# Designing a nanobody against a RelE/ParE family toxin

The target is a type II toxin-antitoxin system RelE/ParE family toxin from Thomasclavelia ramosa.

Target sequence: MYMEESKYKVVITDQANEDIENILDYIDRNFYNPDINEKLVSMLETQVKTLSLFPEINRVRLVRKERDIRVAMLMNYLICYYIDYEKNTVNIIRVFHELEDYEYKLVVH

Starting nanobody, numbered sequentially along the chain: QVQLQESGGGLVQAGGSLRLSCTASGRRISLYRVGWFRQAPGKEREFVATVFGSGSSADYADSVKGRFTISRDNAKNTVYLQMNSLKPEDTAVYYCAAGTVLGTTEPEDFDYWGQGTQVTVSS

A model of the two together, with the target as the first chain:
């Protein structure tokens, strides 16, 4: 009846979703090419699949509120996430441009 | 916040086809896992189909595989459920749902729900 479940569920938090929406809005306003947004969403889908199977593929970069924060690449953006081993979830908490100071800006609630 | 509105339900004879639509407002639907669920009288709500991103991550309940197809049109912020070879047991209220928990078919992992659209398949 239902599909075989992945090893880890991937959760995109409200803030991370807002980050991605702002990125897509910026691209829409500054480039006349909808293919760029489709590529970014497609690459996000690929990263989600990878993280669901191999959540530890990216090393720990910093610690916030006892969470080990890892970073995955998404074009010229950084996906910040942590693993919740009790819930078997990967929690994507922020998406920053690669040139932003994510260590300064990252807050885990 | 995303708001979802289903349409396209109705009465159809067995063997017929219907296409349901789920139009989102407030957010880009392509950033959500969108699912179709259905509930027949006296039964629990059950998973039908889900899609995320480009549509390459579509999943279906065994009971609808080969008959139903989920798809999306990002320009219209709309997800479709094409239902072919309909059977009387497909009769139910169909709900569109969206969530940010990916890799799931469980209704409790979907945060946003439409009001539902009735599909009735007569023999």
């Amino acid at each position: 009846m239902y599909m075989e479940e992945s090893k880890y569920k991937v959760v995109i938090t409200d803030q991370a979703n807002e980050d991605i929406e702002n990125i897509l809005d910026y691209i829409d306003r500054n480039f006349y090419n909808p293919d760029i947004n489709e590529k970014l969403v497609s690459m996000l889908e690929t990263q989600v699949k990878t993280l669901s199977l191999f959540p530890e593929i990216n090393r720990v970069r910093l610690v916030r509120k006892e969470r080990d924060i890892r970073v995955a690449m998404l074009m010229n953006y950084l996906i910040c996430y942590y693993i919740d081993y009790e819930k078997n979830t990967v929690n994507i908490i922020r998406v920053f441009h690669e040139l932003e100071d994510y260590e300064y800006k990252l807050v885990v609630h | 916040q995303v708001q979802l509105q289903e349409s396209g339900g109705g009465l159809v004879q067995a063997g017929g086809s219907l296409r349901l639509s789920c139009t989102a407002s407030g957010r880009r639907i392509s950033l959500y896992r969108v699912g179709w669920f259905r509930q027949a009288p006296g039964k629990e709500r059950e998973f039908v189909a889900t899609v995320f991103g480009s549509g390459s991550s579509a999943d279906y309940a065994d009971s609808v595989k080969g008959r139903f197809t989920i798809s999306r049109d990002n320009a219209k912020n709309t997800v479709y459920l094409q239902m072919n070879s309909l059977k009387p047991e497909d009769t139910a209220v169909y709900y569109c749902a969206a969530g940010t928990v990916l890799g799931t078919t469980e209704p409790e992992d979907f945060d946003y729900w439409g009001q539902g659209t009735q599909v009735t398949v007569s023999s």

All structures and binding outcomes here are computer predictions, and none was measured in an experiment.

## 1. T100N and V101I

The first candidate carried two changes in the binder's CDR3, T100N and V101I. T100 had paired backbone to backbone with I12 in a target strand, and V101 had rested against that strand's K9 and V11.

The pair was predicted to diminish binding, so the starting nanobody remained the working design. The pose shifted, leaving N100 only grazing the strand and I101 loosely beside target L44, E45 and V48. Losing the strand pairing probably mattered, though either change could have caused it.

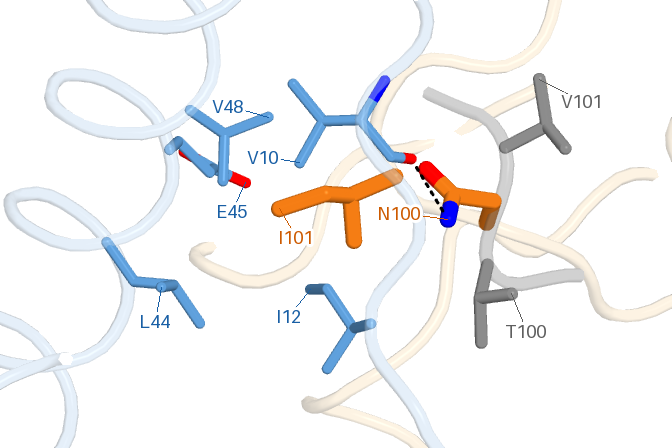
T100N and V101I near target V10, I12, L44, E45 and V48, with the old binder overlaid on the new pose, old side chains gray, new ones orange and target residues blue. In every panel, a dashed line is a polar contact in that particular model; only those that persist from model to model count as bonds in the text.

## 2. F52N and S56D

F52N and S56D altered two CDR2 residues facing the target's helical E45. F52 had packed against this glutamate, and S56 had hydrogen-bonded to it.

This candidate ranked worse. N52 made a hydrogen bond to E45, but D56 put a negative charge beside it, and binder S57 lost its bonds to target E45 and K49. Charge repulsion and the missing aromatic ring were both plausible causes.

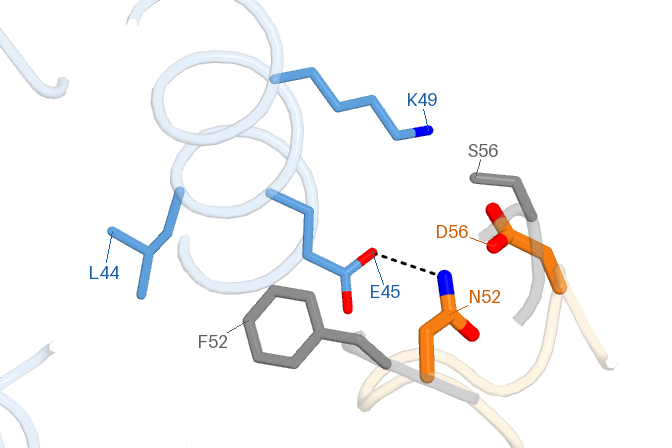
F52N and S56D beside target L44, E45 and K49.

## 3. R28K, L102Y and G103Y

This candidate combined R28K in CDR1 with L102Y and G103Y in CDR3. R28 had formed salt bridges with target E21, D25 and D28 and packed on L24. L102 had paired with the backbone of target V10 and packed on V10, I12 and V48, while G103 had scarcely reached K9.

The set was predicted to be tolerated but brought no gain, and was not kept. K28 retained only the bridges to the aspartates, Y102 preserved the backbone pairing, and Y103 reached target S6, V48, K49 and S52. The new packing may have offset losses elsewhere.

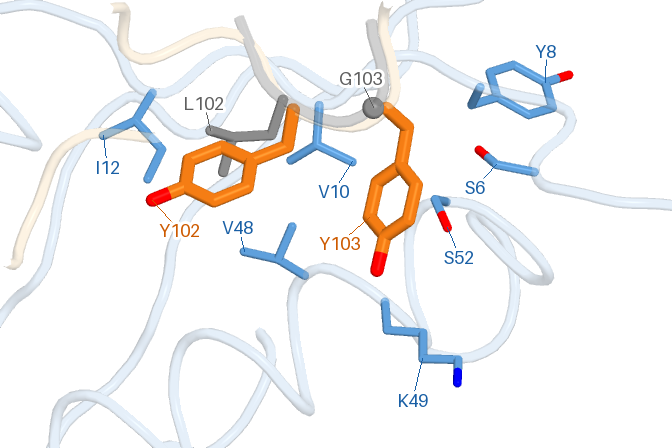
L102Y and G103Y among target S6, Y8, V10, I12, V48, K49 and S52.

## 4. D59V, T100I and T104M

D59V changed a CDR2 residue with no stable target contact. In CDR3, T100I replaced the partner of target I12, and T104M replaced a residue packed on target K9.

Together they were predicted to impair binding. The nanobody adopted a different pose, with I100 against the target's helical I20 and E21 and neither V59 nor M104 engaged. The loop's departure from the strand was a likely cost.

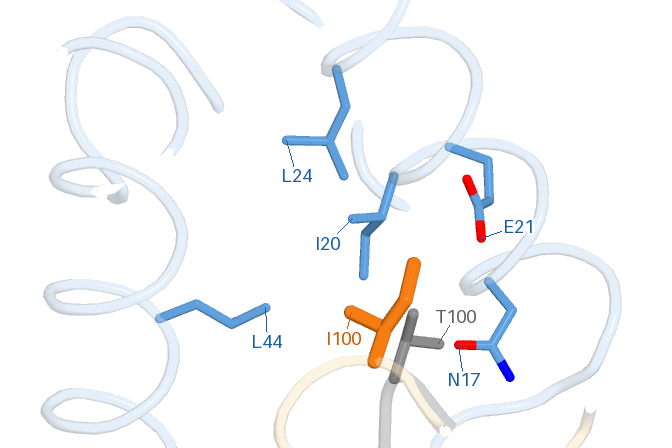
T100I near target N17, I20, E21, L24 and L44, with the old binder overlaid on the new pose.

## 5. S54D, T100Y and T104G

S54D removed a CDR2 serine whose backbone and side chain both hydrogen-bonded to target E45. It came with T100Y and T104G, at the CDR3 contacts with target I12 and K9.

The combination was predicted to be damaging. In a shifted pose, Y100 packed on target N17, I20 and E21 and hydrogen-bonded to E21, while binder R28 lost several contacts with that glutamate. D54 and G104 held no stable contact. The tyrosine's new interactions apparently could not replace those given up.

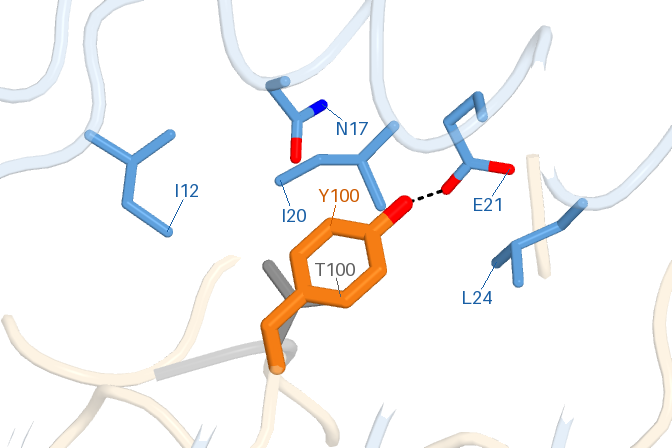
T100Y near target I12, N17, I20, E21 and L24, with the old binder overlaid on the new pose.

## 6. R27K, Y32W and L102D

R27K and Y32W lay in CDR1, where R27 had formed a salt bridge with target E18 and Y32 had brushed target N17. L102D replaced the CDR3 leucine lying against target V10, I12 and V48.

The candidate ranked about level with the working design, which stayed. K27 lost the salt bridge, whereas W32 packed on N17 and hydrogen-bonded to it. Even as aspartate, residue 102 kept its backbone bond to V10, suggesting that this pairing depended little on the side chain.

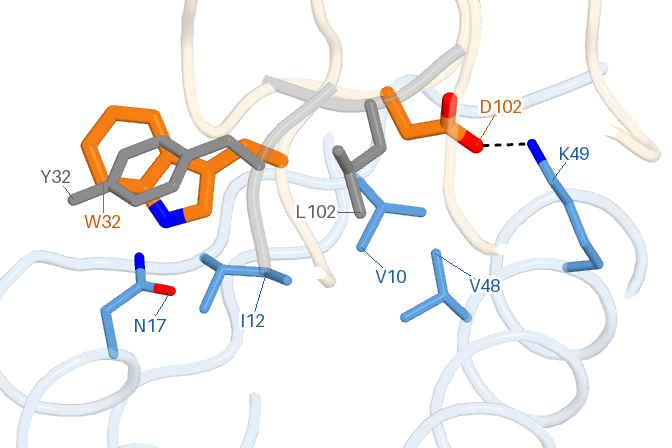
L102D and Y32W with target V10, I12, N17, V48 and K49.

## 7. F52D and S57Y

In CDR2, F52D replaced the ring packed on target E45, and S57Y replaced a serine hydrogen-bonded to target E45 and K49.

Predicted binding was sharply diminished. No reliable pose emerged, so new contacts could not be assigned. An acid near E45 or a bulky tyrosine in this loop might each have been disruptive.

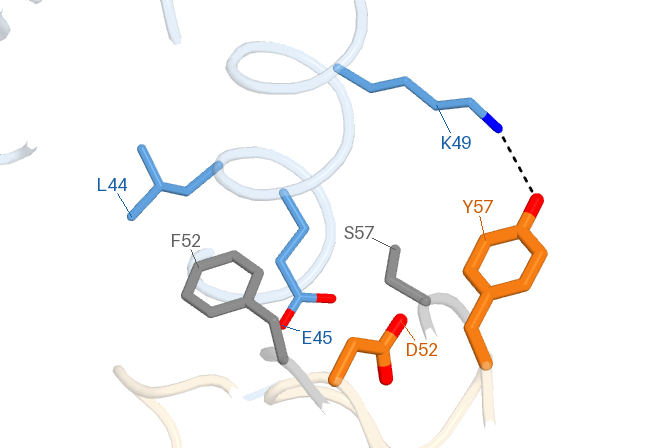
F52D and S57Y with target L44, E45 and K49.

## 8. F52I

F52I was tested alone, exchanging the binder's aromatic contact with target E45 for a branched aliphatic side chain.

It ranked far worse, again without a trustworthy pose. Hydrophobicity alone was evidently insufficient. The flat phenyl ring may have fitted the target helix, or supported the binder's own loops, in a way isoleucine could not.

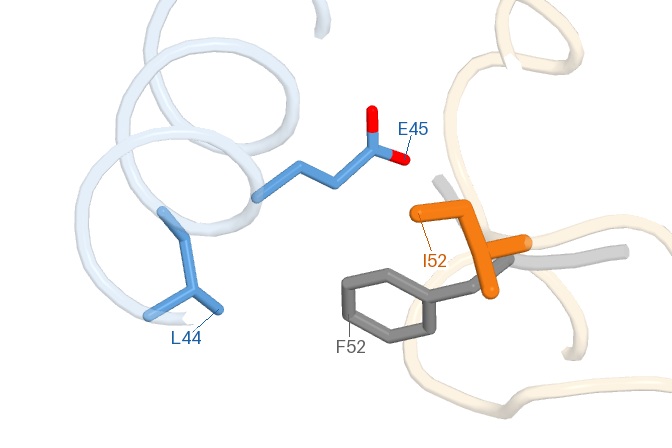
F52I with target L44 and E45.

## 9. F52Y and T100I

F52Y added a hydroxyl to the CDR2 ring resting on target E45, and T100I changed the CDR3 residue paired with target I12.

These changes were predicted to impair binding. The pose was different, with Y52 lacking any stable contact and I100 on target I20 and E21. The resemblance to candidate 4 hinted that T100I drove the move, although it was never tested alone.

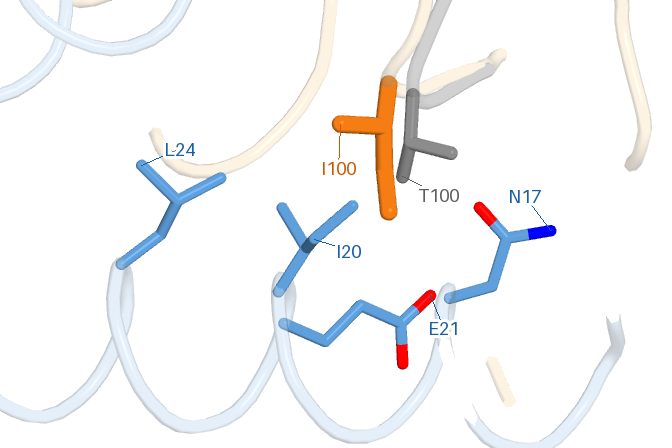
T100I near target N17, I20, E21 and L24, with the old binder overlaid on the new pose.

## 10. G103L

G103L gave a side chain to the CDR3 glycine that had made only glancing contact with target K9.

The change was predicted to boost binding, and this candidate became the working design. L103 packed on the target's helical V48 and K49, and binder F52 gained contact with target L44, although T100 lost a hydrogen bond to target I12. The leucine probably helped by covering nonpolar surface that glycine had left open.

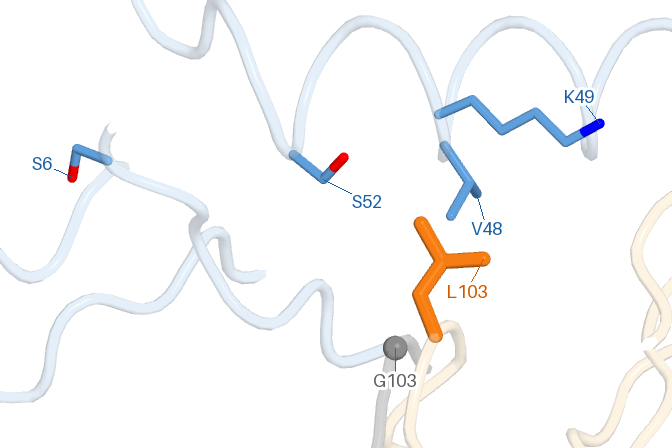
G103L beside target S6, V48, K49 and S52.

## 11. R28K and G53D

R28K changed the CDR1 arginine engaging target E21, L24, D25 and D28. G53D changed a CDR2 glycine lying lightly against target V41 and E45.

The pair was predicted to be severely damaging. K28 kept only the salt bridge to D25. D53 brought a like charge close to E45, and binder S54 and S56 lost their hydrogen bonds to it. Since R28K had appeared in a tolerated candidate, repulsion from D53 was the stronger suspect.

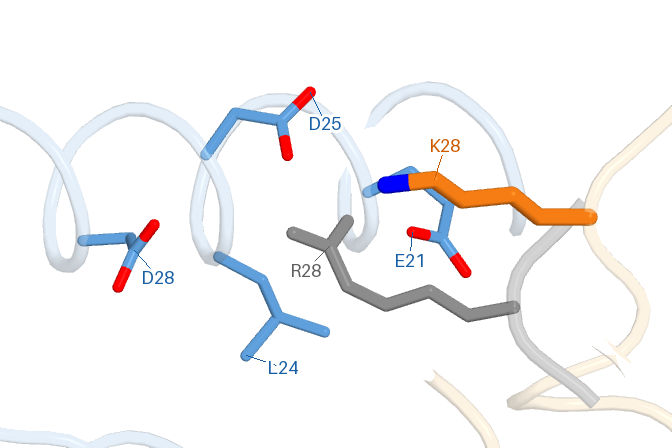
R28K facing target E21, L24, D25 and D28.

## 12. S57N

S57N lengthened a CDR2 residue that, in the working design, packed on target E45 and bonded to it through the backbone.

The candidate ranked worse. N57 hydrogen-bonded to and packed on both target E45 and K49, but its backbone bond was gone, as was the packing of binder T100 on target I12. Those losses may have mattered, but the contacts did not clearly explain the result.

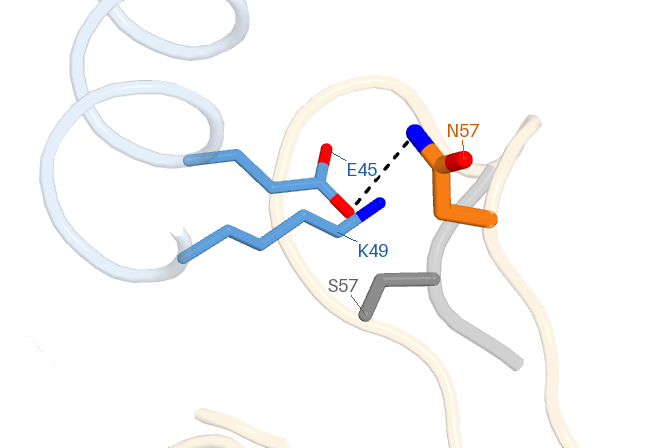
S57N beside target E45 and K49.

## 13. R27L, R28Y and F52A

R27L and R28Y removed two positive charges from CDR1. R27 now only skimmed target D14, N17, E18 and E21, while R28 bridged E21, D25 and D28. F52A removed the CDR2 ring packed on target L44, E45 and V48.

The set was predicted to impair binding greatly, and no dependable pose was found. Giving up charge complementarity and aromatic packing together probably left too little to position the binder.

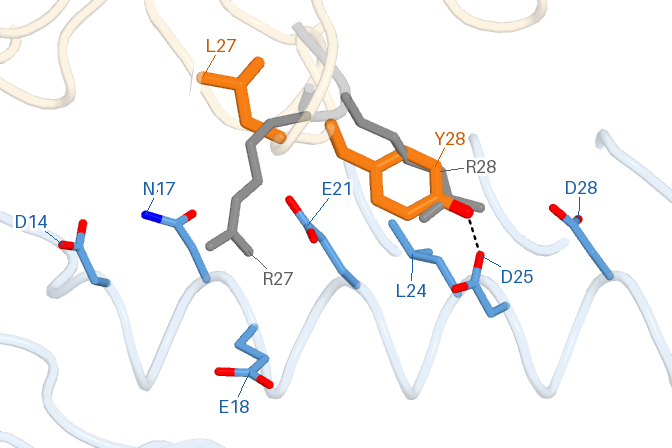
R27L and R28Y with target D14, N17, E18, E21, L24, D25 and D28.

## 14. L31A and T100V

L31A shortened a CDR1 leucine packed on target I20, E21 and L24. T100V replaced the hydroxyl with a methyl group on the CDR3 residue paired with target I12.

Binding was predicted to diminish. V100 kept the backbone pairing and packed on target V11 and I12. A31, however, hardly reached the helix, and binder R28 lost its salt bridge to E21 and its packing on L24. The smaller residue at 31 therefore seemed the likelier cause.

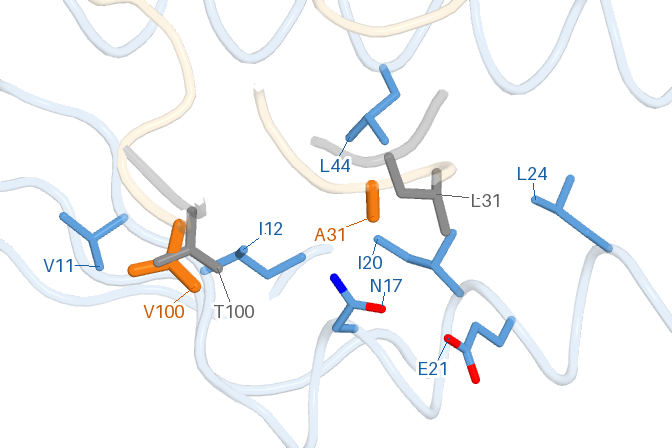
L31A and T100V among target V11, I12, N17, I20, E21, L24 and L44.

## 15. V101I and L102Y

V101I and L102Y enlarged neighboring CDR3 residues. V101 had packed on target K9, and L102 had paired with the backbone of target V10 while packing on I12 and V48.

This candidate ranked below the working design. I101 touched K9 and V11. Y102 kept the backbone bond but lay against target V48, K49 and S52, and binder L103 lost its contact with V48. Tyrosine may have competed with L103 for that surface, a leucine absent when L102Y was tolerated in candidate 3.

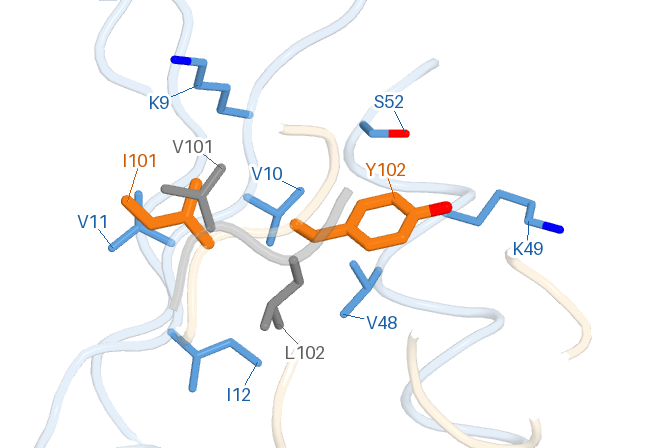
V101I and L102Y among target K9, V10, V11, I12, V48, K49 and S52.

## 16. S54G and S57T

S54G and S57T changed two CDR2 serines whose backbones hydrogen-bonded to target E45. S54 had also bonded to it through its hydroxyl, and S57 had packed against it.

The pair was predicted to be advantageous and joined G103L in the working design. Both backbone bonds survived, and binder S56 gained one to E45. T57 added a side-chain bond to E45 and packing on target K49. Glycine's flexibility and threonine's extra methyl may have settled the loop around the glutamate, but their contributions were not separated.

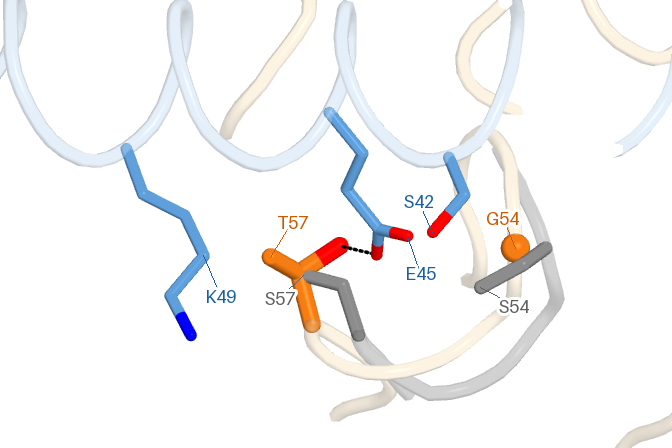
S54G and S57T around target S42, E45 and K49.

## 17. S56G

S56G stripped the side chain from a CDR2 serine that bonded to target E45 through both backbone and hydroxyl.

On its own it was predicted to impair binding, and was set aside. G56 retained only faint contact with E45. In this setting, the serine may have helped hold the loop against the glutamate.

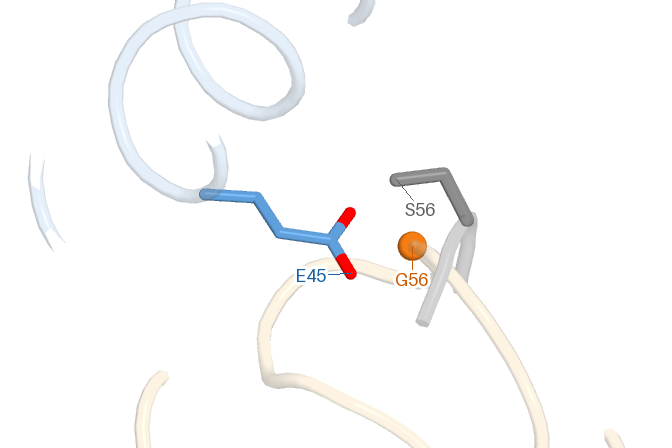
S56G beside target E45, with the old binder overlaid on the new pose.

## 18. R33M, S56G and T100L

R33M changed a CDR1 residue with no stable target contact. With it came S56G, at the CDR2 serine bonded to target E45, and T100L, at the CDR3 threonine paired with target I12.

The combination was predicted to improve binding and became the working design. L100 kept the backbone pairing and packed on target I12 and N17, while binder V101 and L102 gained packing on target V11 and V10. This time G56 held its backbone bond to E45, and M33 stayed out of contact. Because S56G alone had ranked worse, the benefit probably depended on T100L, R33M or both, perhaps through a closer fit along the strand.

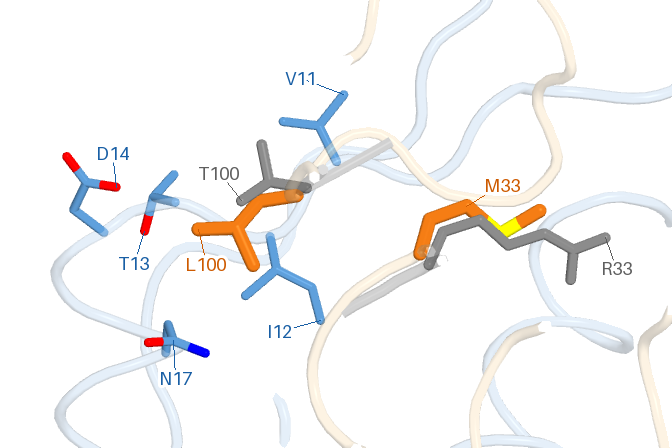
T100L and R33M with target V11, I12, T13, D14 and N17.

## The final design and what the target wants

Candidate 18 was the best overall, ranking far better than the start with a confidently predicted interface. It carried R33M, S54G, S56G, S57T, T100L and G103L.

Final sequence: QVQLQESGGGLVQAGGSLRLSCTASGRRISLYMVGWFRQAPGKEREFVATVFGGGGTADYADSVKGRFTISRDNAKNTVYLQMNSLKPEDTAVYYCAAGLVLLTTEPEDFDYWGQGTQVTVSS

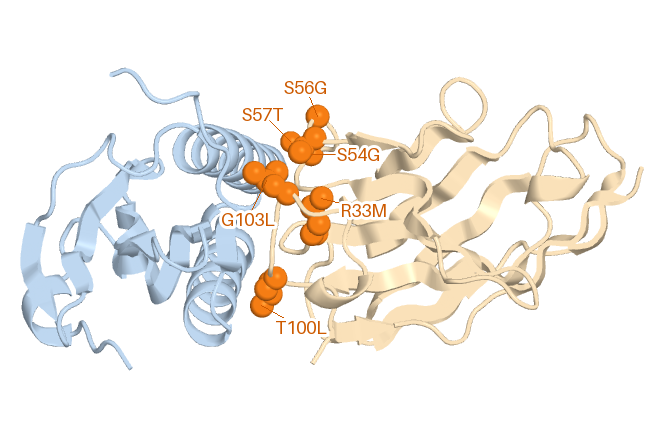
The final complex, with the target pale blue, the binder pale orange and the side chains that differ from the start as orange spheres.

Along the target strand, the predictions favor a CDR3 whose residues 100 and 102 pair with the backbones of I12 and V10. The best design had leucines at both positions, V101 against target K9 and V11, and D109 forming a salt bridge with K9. Leucine at binder position 103, covering target V48, was the only change predicted to help on its own.

Around target E45, they favor small, uncharged CDR2 residues that offer backbone hydrogen bonds, with threonine at 57 also reaching target K49. Glycine at 56 was favored only alongside other changes. Binder position 52 appears to need phenylalanine against target L44, E45 and V48, since every candidate that replaced it ranked worse.

On the acidic helix, they favor a positive residue at binder position 28, where arginine reached target E21, D25 and D28, and a leucine at 31 against target I20 and L24.

The predictions argue against acidic side chains near target E45, asparagine at binder position 57, and changes that crowd L103 or draw CDR3 off the strand. Candidates with asparagine, isoleucine or tyrosine at 100 all lost the strand pairing there and ranked worse, though each carried other changes too.